Designing a Binder for a Bacterial RNA Polymerase Alpha Subunit C-Terminal Domain-Containing Protein

Target sequence: MNSAKEHILSGSSFKTVISPGIRKALVEFWGSEKIVEQPEILADLGPDSISRINRIGRKSLQQIALALDSFGYIDSSHLWLLKRNNGKN

Starting binder sequence: SPRDYYSEEELREIARRMERIGERVARRWLREDGEEAAFRRATRGLSRRERRRARYRYLFSHPFALKELAAELGLEPVDTYWILKLLEQ

This is the structural model for those sequences.
């Protein structure tokens, strides 16, 4: 269920929904909370790019994808997880 | 958006440095990852501008290359990501 309006009204956001460990890994790598405040970047990068970040494995990617989906940054977490980087088809 | 944080003059200066520094950083990481021949094949027959755009796509899609480029530019990786996307267009 994609319910971005319900998340906004309840005060939840992408940054508050992902686990502290994932948030820490992303923020440590990117050097700024901007990465979890602008999750459209993560949606655009895709799973192959994000998986290269230390401590971001398959379970973390699944949680990220579900959060991106639930806040409306992607259309389908399942399809997003299947995406490959350009030129690696 | 980079235009929200940087003047046109700053963006032009960053773009100048990014072209020179980005070529070196991308070449190093392409060699490190063993992807140099694949990149050359993928960009064969492209114009100089088209090859530069492919290089920028590689850079903003490679988290470690992105961090290195950002550090050399004196910028945060998130800002560098968006500037590369702007210049790749």
């Amino acid at each position: 269920m994609n319910s971005a309006k319900e998340h906004i009204l309840s005060g939840s956001s992408f940054k508050t929904v992902i686990s502290p460990g994932i948030r820490k890994a992303l923020v440590e790598f990117w050097g700024s909370e901007k990465i979890v405040e602008q999750p459209e970047i993560l949606a655009d990068l895709g799973p192959d790019s994000i998986s290269r970040i230390n401590r971001i494995g398959r379970k973390s990617l699944q949680q990220i994808a579900l959060a991106l989906d639930s806040f409306g940054y992607i259309d389908s977490s399942h399809l997003w997880l299947l995406k490959r980087n350009n030129g690696k088809n | 958006s980079p235009r929200d944080y940087y003047s046109e003059e700053e963006l032009r200066e960053i773009a100048r440095r990014m072209e020179r520094i980005g070529e070196r950083v991308a070449r190093r990481w392409l060699r490190e990852d063993g992807e140099e021949a694949a990149f050359r094949r993928a960009t064969r027959g492209l114009s100089r501008r088209e090859r530069r755009r492919a290089r920028y796509r590689y850079l903003f899609s490679h988290p470690f290359a992105l961090k290195e480029l950002a550090a050399e530019l004196g910028l945060e990786p998130v800002d560098t990501y968006w500037i590369l996307k702007l210049l790749e267009q």

All structures and binding effects described here are computed, and none has been measured.

1. The changes Lys67His/Val78Leu/Tyr81Phe give a large predicted loss against the starting binder. Originally, Lys67 rests on the target's Phe29, Val78 sits among its Trp30, Lys34, Ile35 and Ile41, and Tyr81 touches its Ile41 and Leu45 while hydrogen bonding to Asp44. Phenylalanine lacks the hydroxyl for that bond, and leucine needs more room than valine. The variant has no reliable binding pose, so these remain possible causes only.

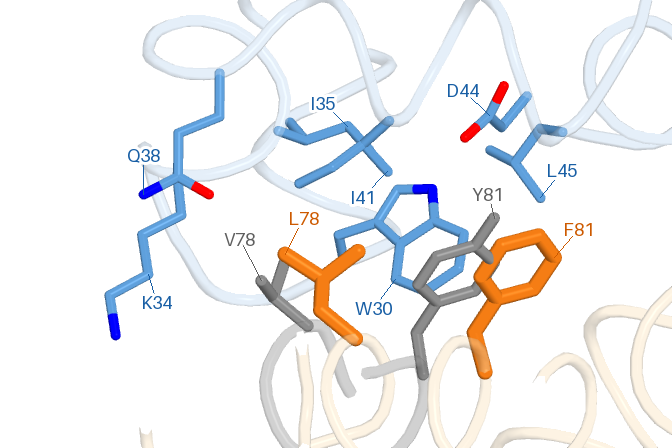
Val78Leu and Tyr81Phe near target Trp30, Lys34, Ile41 and Asp44, with old side chains gray, new ones orange and target residues blue. Here and below, any dashes link polar atoms that lie close in one sampled model; the description keeps to bonds found in a majority of the models.

2. With Asp33Ser/Phe60Leu, predicted affinity is lower. Asp33, in the binder's first helix, forms a salt bridge with target Arg52, whereas the short, neutral serine holds no lasting contact. Position 60 only grazes target Leu45 with either side chain. The missing charge pair is the likelier cause, and the starting binder remains the working design.

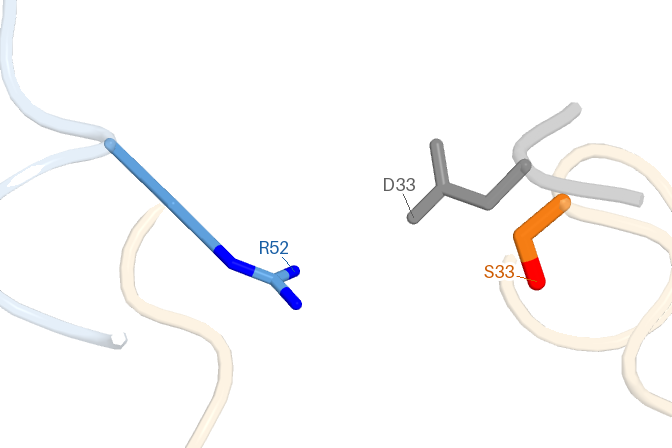
Asp33Ser beside target Arg52.

3. Phe64Leu/Lys67Ser/Tyr81Lys is far inferior by the score. In the working design, Phe64 and Lys67 of the fourth helix both cover target Phe29, and Phe64 also lies against Arg52. Smaller side chains would cover less of this surface, while Lys81 takes an aromatic ring away from target Ile41 and Leu45. No dependable pose emerges to show which matters most.

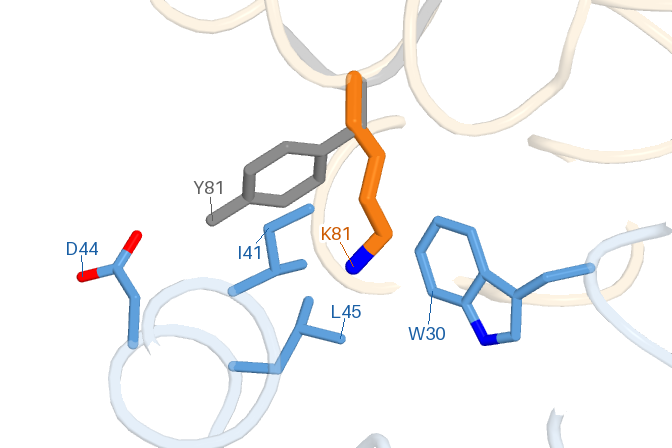
Tyr81Lys, laid onto the earlier design's pose, with target Trp30, Ile41, Asp44 and Leu45.

4. His62Val/Leu66Tyr/Trp82Arg brings a large predicted loss. The changes remove a loop histidine that hydrogen bonds to target Arg52, enlarge a leucine resting on target Trp30, and replace a tryptophan that bonds to target Gln38 and lies over Glu40 and Ile41. Arginine could in principle pair with Glu40, but it lacks the broad indole face. The model cannot place this variant with confidence.

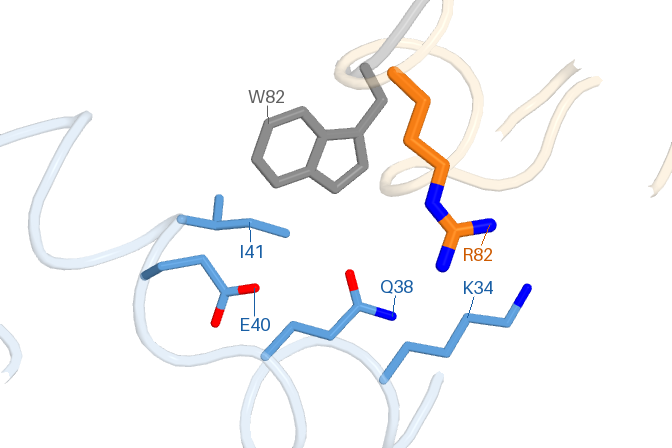
Trp82Arg, laid onto the earlier design's pose, with target Gln38, Glu40 and Ile41.

5. Phe64Tyr leaves predicted affinity essentially unchanged. The ring still lies against target Phe29 and Arg52, and the new hydroxyl hydrogen bonds to the Arg52 backbone. An exposed hydrogen bond often does little more than replace one with water, which may explain the even result. Phe64 is retained.

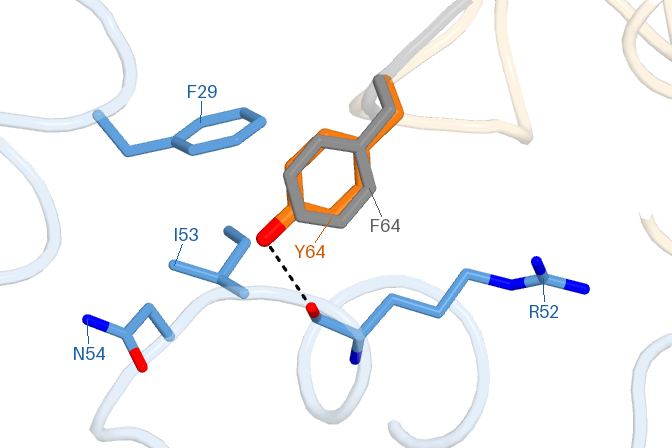
Phe64Tyr with target Phe29, Arg52 and Ile53.

6. Predicted affinity is much lower for Pro63Val/Tyr81Leu/Trp82Met. Pro63, at the start of the fourth helix, sits against target Phe29 and Ser49, where a branched valine may fit poorly. Leucine and methionine keep the fifth helix hydrophobic but cannot reproduce its hydrogen bonds to target Asp44 and Gln38. The pose is too uncertain to separate these effects.

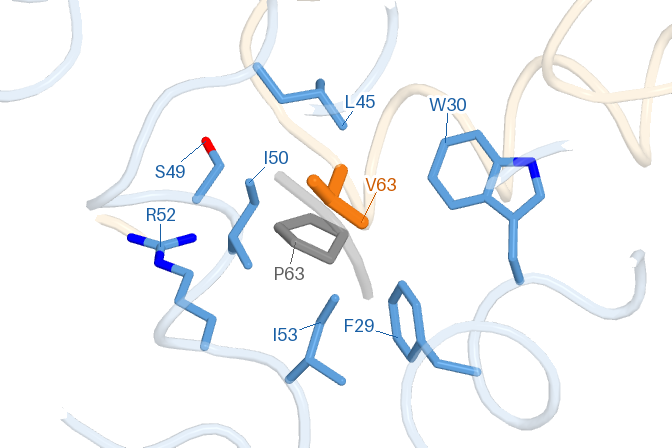
Pro63Val among target Phe29, Leu45, Ser49 and Arg52.

7. The combination Pro63Tyr/Pro77Phe/Asp79Gln is also far inferior by the score. Two compact prolines, one against target Phe29 and Ser49 and the other against Trp30, become large aromatic residues. Asp79 also gives up the charge behind its salt bridge to target Lys34. Crowding is a plausible cause, although there is no trustworthy pose to confirm it.

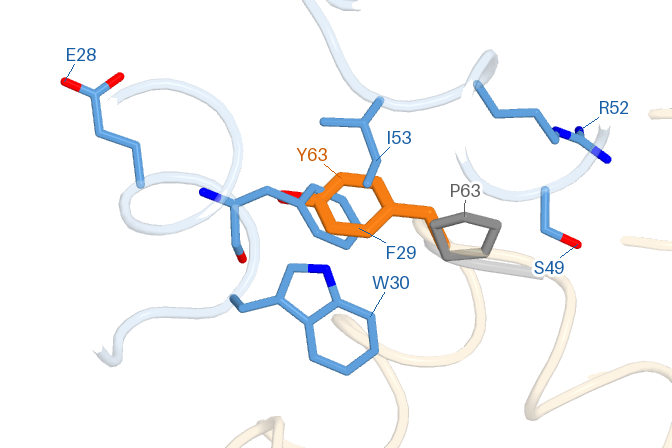
Pro63Tyr, laid onto the earlier design's pose, with target Phe29, Trp30, Ser49 and Arg52.

8. A large predicted loss follows Pro63Asp/Lys67Thr/Lys85Ile. Aspartate brings a charge to the position facing target Phe29, and threonine lacks the reach of the lysine that lies on the same ring. Isoleucine cannot keep the salt bridge from binder Lys85 to target Asp44. Any of these could contribute, and the variant's placement is again unresolved.

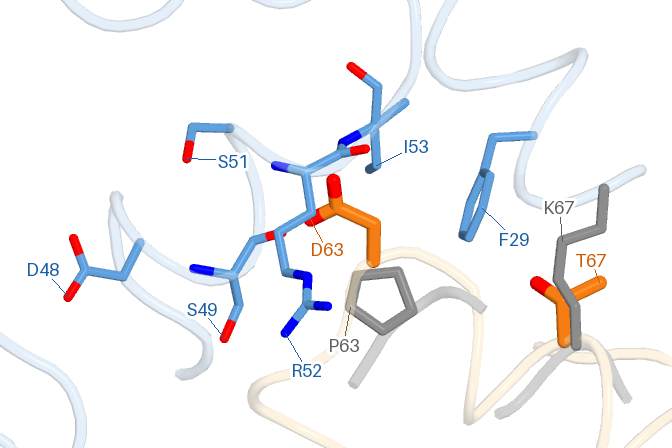
Pro63Asp and Lys67Thr, laid onto the earlier design's pose, with target Phe29, Ser49 and Arg52.

9. Asp33Asn/Pro63Ala is inferior by the score. Ala63 keeps the contact with target Phe29 and makes a backbone hydrogen bond with Ser49. Neutral Asn33, however, loses the salt bridge to target Arg52, and binder His62 no longer bonds to that arginine either. Together with design 2, this suggests that the charge at position 33 matters, though neither design tests it alone.

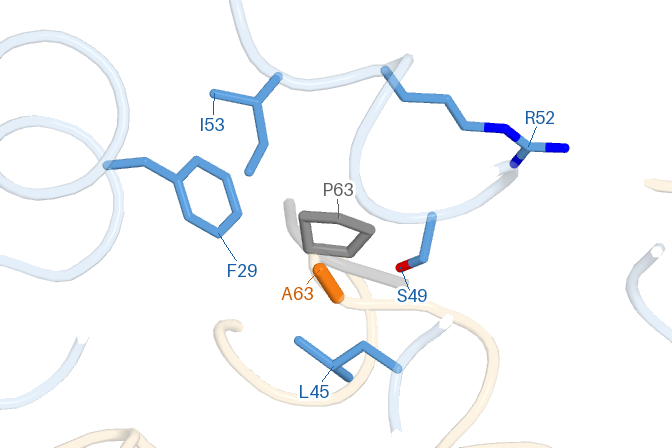
Pro63Ala with target Phe29, Leu45 and Ser49.

10. Phe60Thr/His62Asn/Val78Thr yields a predicted gain. Thr78 is about the size of valine and still touches target Lys34, but it trades other nonpolar contacts for a hydrogen bond to Trp30. Thr60 lightly brushes target Asp44 and Leu45, and Asn62 gives up Arg52 for a faint contact with Ser49. Elsewhere, binder Pro63 reaches target Leu45, and the Asp79 salt bridge to Lys34 disappears. The new hydrogen bond or closer seating may account for the gain, but no single change can be credited. This becomes the working design.

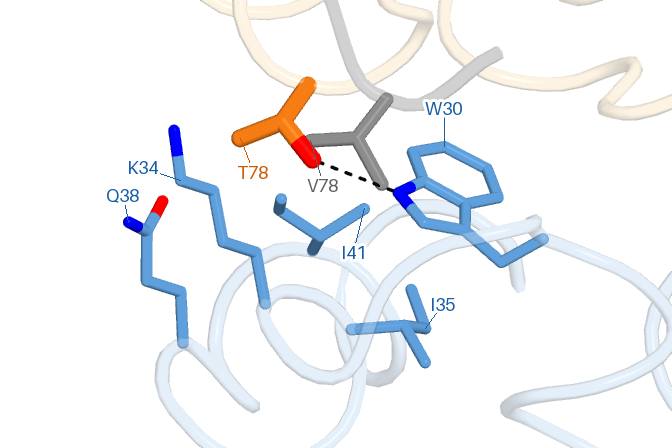
Val78Thr with target Trp30, Lys34, Ile35 and Ile41.

11. For Phe64Trp/Leu66Met/Lys67Arg, predicted affinity is much lower. Each new side chain keeps its predecessor's target partners: Trp64 lies on Phe29 and Arg52, Met66 on Trp30, and Arg67 on Phe29 with a hydrogen bond to its backbone. Binder Glu76 gains a bond to target Ser32, while Pro63 loses Leu45. Bulkier residues may shift the helix, but the contacts do not explain so large a loss, and the changes are dropped.

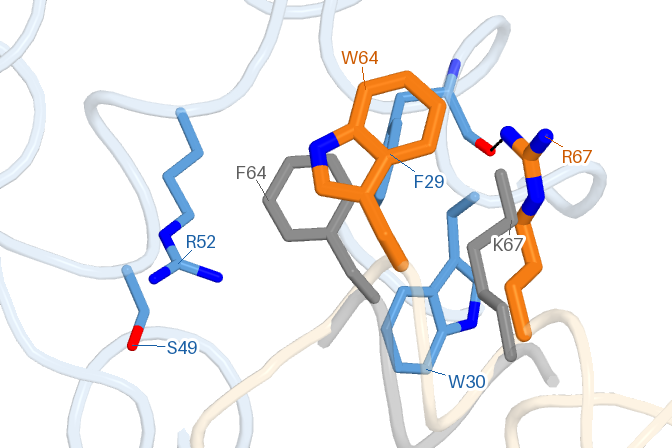
Phe64Trp and Lys67Arg with target Phe29, Trp30 and Arg52.

12. Tyr5Lys/Ala37Arg is superior by the score. Neither original residue has a persistent contact with the target, nor does Arg37 in the second helix. Lys5, in a loop, comes near target Lys34, a like-charge pairing that would normally be unfavorable. The contacts therefore offer no explanation for the gain. Both changes enter the working design.

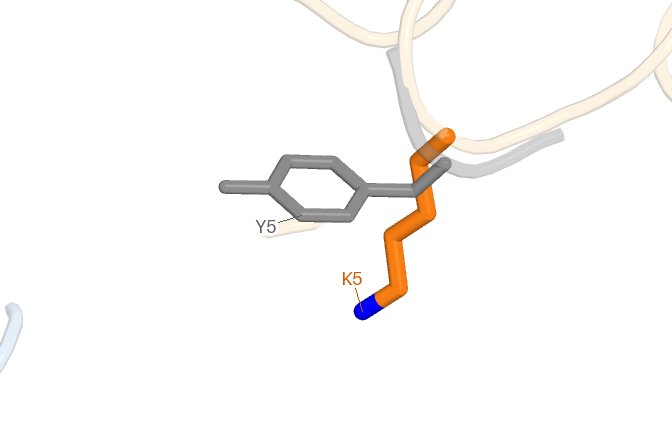
Tyr5Lys, with no target residue near enough to be drawn.

13. Arg37Ala/Thr78Val/Trp82Leu produces a large predicted loss. Two changes restore starting residues, and one of them removes the hydroxyl that bonds to target Trp30. Leu82 cannot hydrogen bond to target Gln38 and offers less surface to Glu40 and Ile41. No credible pose is found. Since Ala37 and Val78 are compatible with a defined pose in the starting binder, suspicion falls mainly on the missing tryptophan.

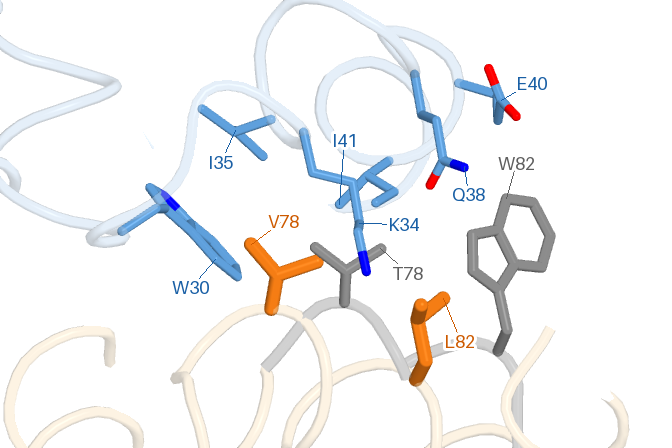
Thr78Val and Trp82Leu with target Trp30, Lys34, Gln38, Glu40 and Ile41.

14. With Pro63Ala alone, predicted affinity is higher. Alanine preserves the contacts with target Phe29 and Leu45 and, unlike proline, has a backbone NH, which suits its new backbone hydrogen bond with Ser49. Binder Ser61 gives up its own bond to Ser49, Thr60 gains a backbone bond with target Leu45, and Lys5 is no longer close to target Lys34. Binder Phe39 and Tyr58 now touch Gly87 and Asn85 in the target's tail. The small residue appears to allow a better fit. The loss in design 9 may thus reflect Asp33Asn, although the surrounding sequence also differs. Ala63 is carried forward.

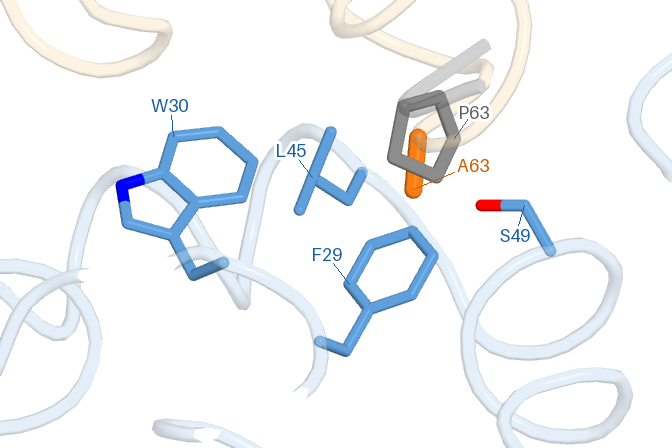
Pro63Ala with target Phe29, Trp30, Leu45 and Ser49.

15. Ala42Lys/Tyr81Arg results in a predicted loss. Position 42 only skims the target's tail before and after. Arg81 replaces the tyrosine's hydrogen bond to target Asp44 with a salt bridge and lies against Glu40 and Ile41. However, binder Trp82 loses its bond to Gln38, Thr60 its bond to Leu45, and Phe39 its contact with Gly87. The new charge pair seems not to repay these disturbances, and the working design stands.

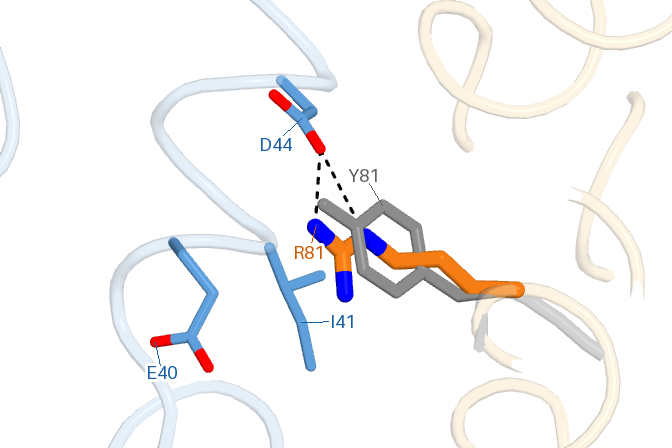
Tyr81Arg with target Glu40, Ile41 and Asp44.

16. Ala42Thr is about level by the score. The faint contact of Ala42 with target Gly87 vanishes, as do those of binder Glu35, Phe39 and Tyr58 with target Asn86, Gly87 and Asn85, respectively. Losing them at no evident cost suggests that the tail contributes little. Ala42 stays.

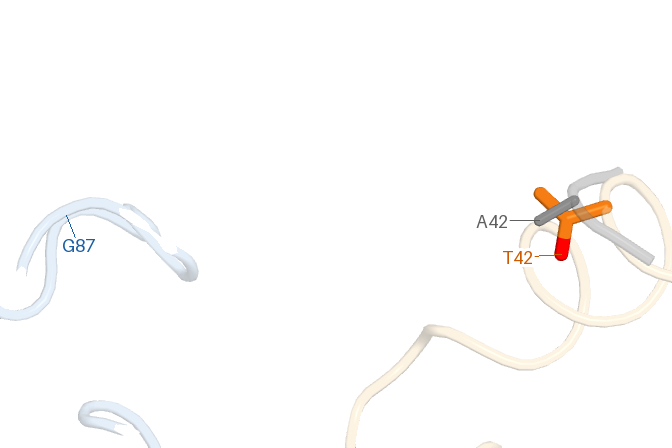
Ala42Thr near target Gly87.

17. Glu35Met/Lys85Arg gives neither a predicted gain nor a loss of note. Met35 touches target Asn85 where the glutamate touched Asn86, and Phe39 and Tyr58 again leave the tail. Binder Arg85 keeps the salt bridge to target Asp44, and binder Arg57 adds another. Either basic residue appears to serve at position 85, and the changes are not adopted.

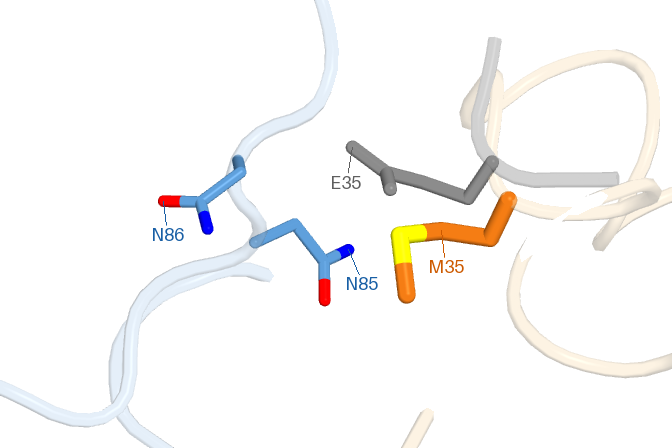
Glu35Met with target Asn85 and Asn86.

18. Glu35Asp/Phe39Ile/Ala63Gln is far inferior by the score. The first two changes affect residues touching target Asn86 and Gly87, contacts that appear dispensable. Glutamine puts a long polar side chain where alanine fits against target Phe29 and Leu45. It is the likeliest cause, though the changes come together and the variant has no well-defined pose.

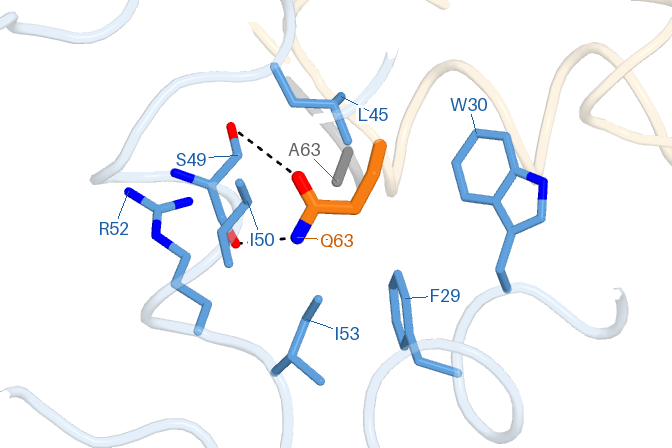
Ala63Gln among target Phe29, Trp30, Leu45 and Ser49.

The best overall is design 14, which carries Tyr5Lys/Ala37Arg/Phe60Thr/His62Asn/Pro63Ala/Val78Thr. Its interface is modelled with confidence, and its predicted affinity is much higher than that of the starting binder.

Final binder sequence: SPRDKYSEEELREIARRMERIGERVARRWLREDGEERAFRRATRGLSRRERRRARYRYLTSNAFALKELAAELGLEPTDTYWILKLLEQ

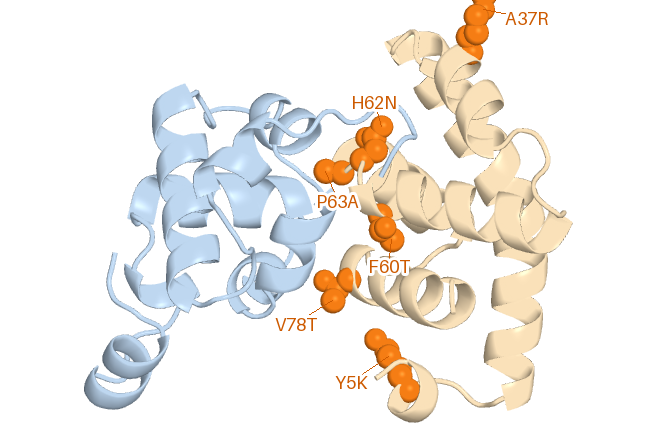
The final complex, with the target pale blue, the binder pale orange and side chains that differ from the start as orange spheres.

The predictions favor a binder that covers the target's Phe29, Trp30, Ile41 and Leu45 with closely fitting side chains from its fourth and fifth helices. Position 63 does best as alanine, small and free to hydrogen bond through its backbone with target Ser49. Position 64 takes phenylalanine or tyrosine against target Phe29 and Arg52. Leu66 and Pro77 rest on target Trp30, Lys67 lies along Phe29, and a small polar threonine at 78 bonds to Trp30.

Around this core, the favored residues are Tyr81 and Trp82, which combine aromatic packing with hydrogen bonds to target Asp44 and Gln38. An acid at position 33 pairs with target Arg52, and lysine or arginine at 85 pairs with Asp44. Thr60, Asn62, Lys5 and Arg37 belong to predicted gains, but their individual roles are unresolved.

The predictions argue against bulky or charged residues at 63, enlarging 64, 66 and 67 together, neutralizing Asp33, and replacing Tyr81 or Trp82, although this evidence comes from combined changes. Contacts with the target's tail, and extra hydrogen bonds or salt bridges at the rim, appear to add little by themselves.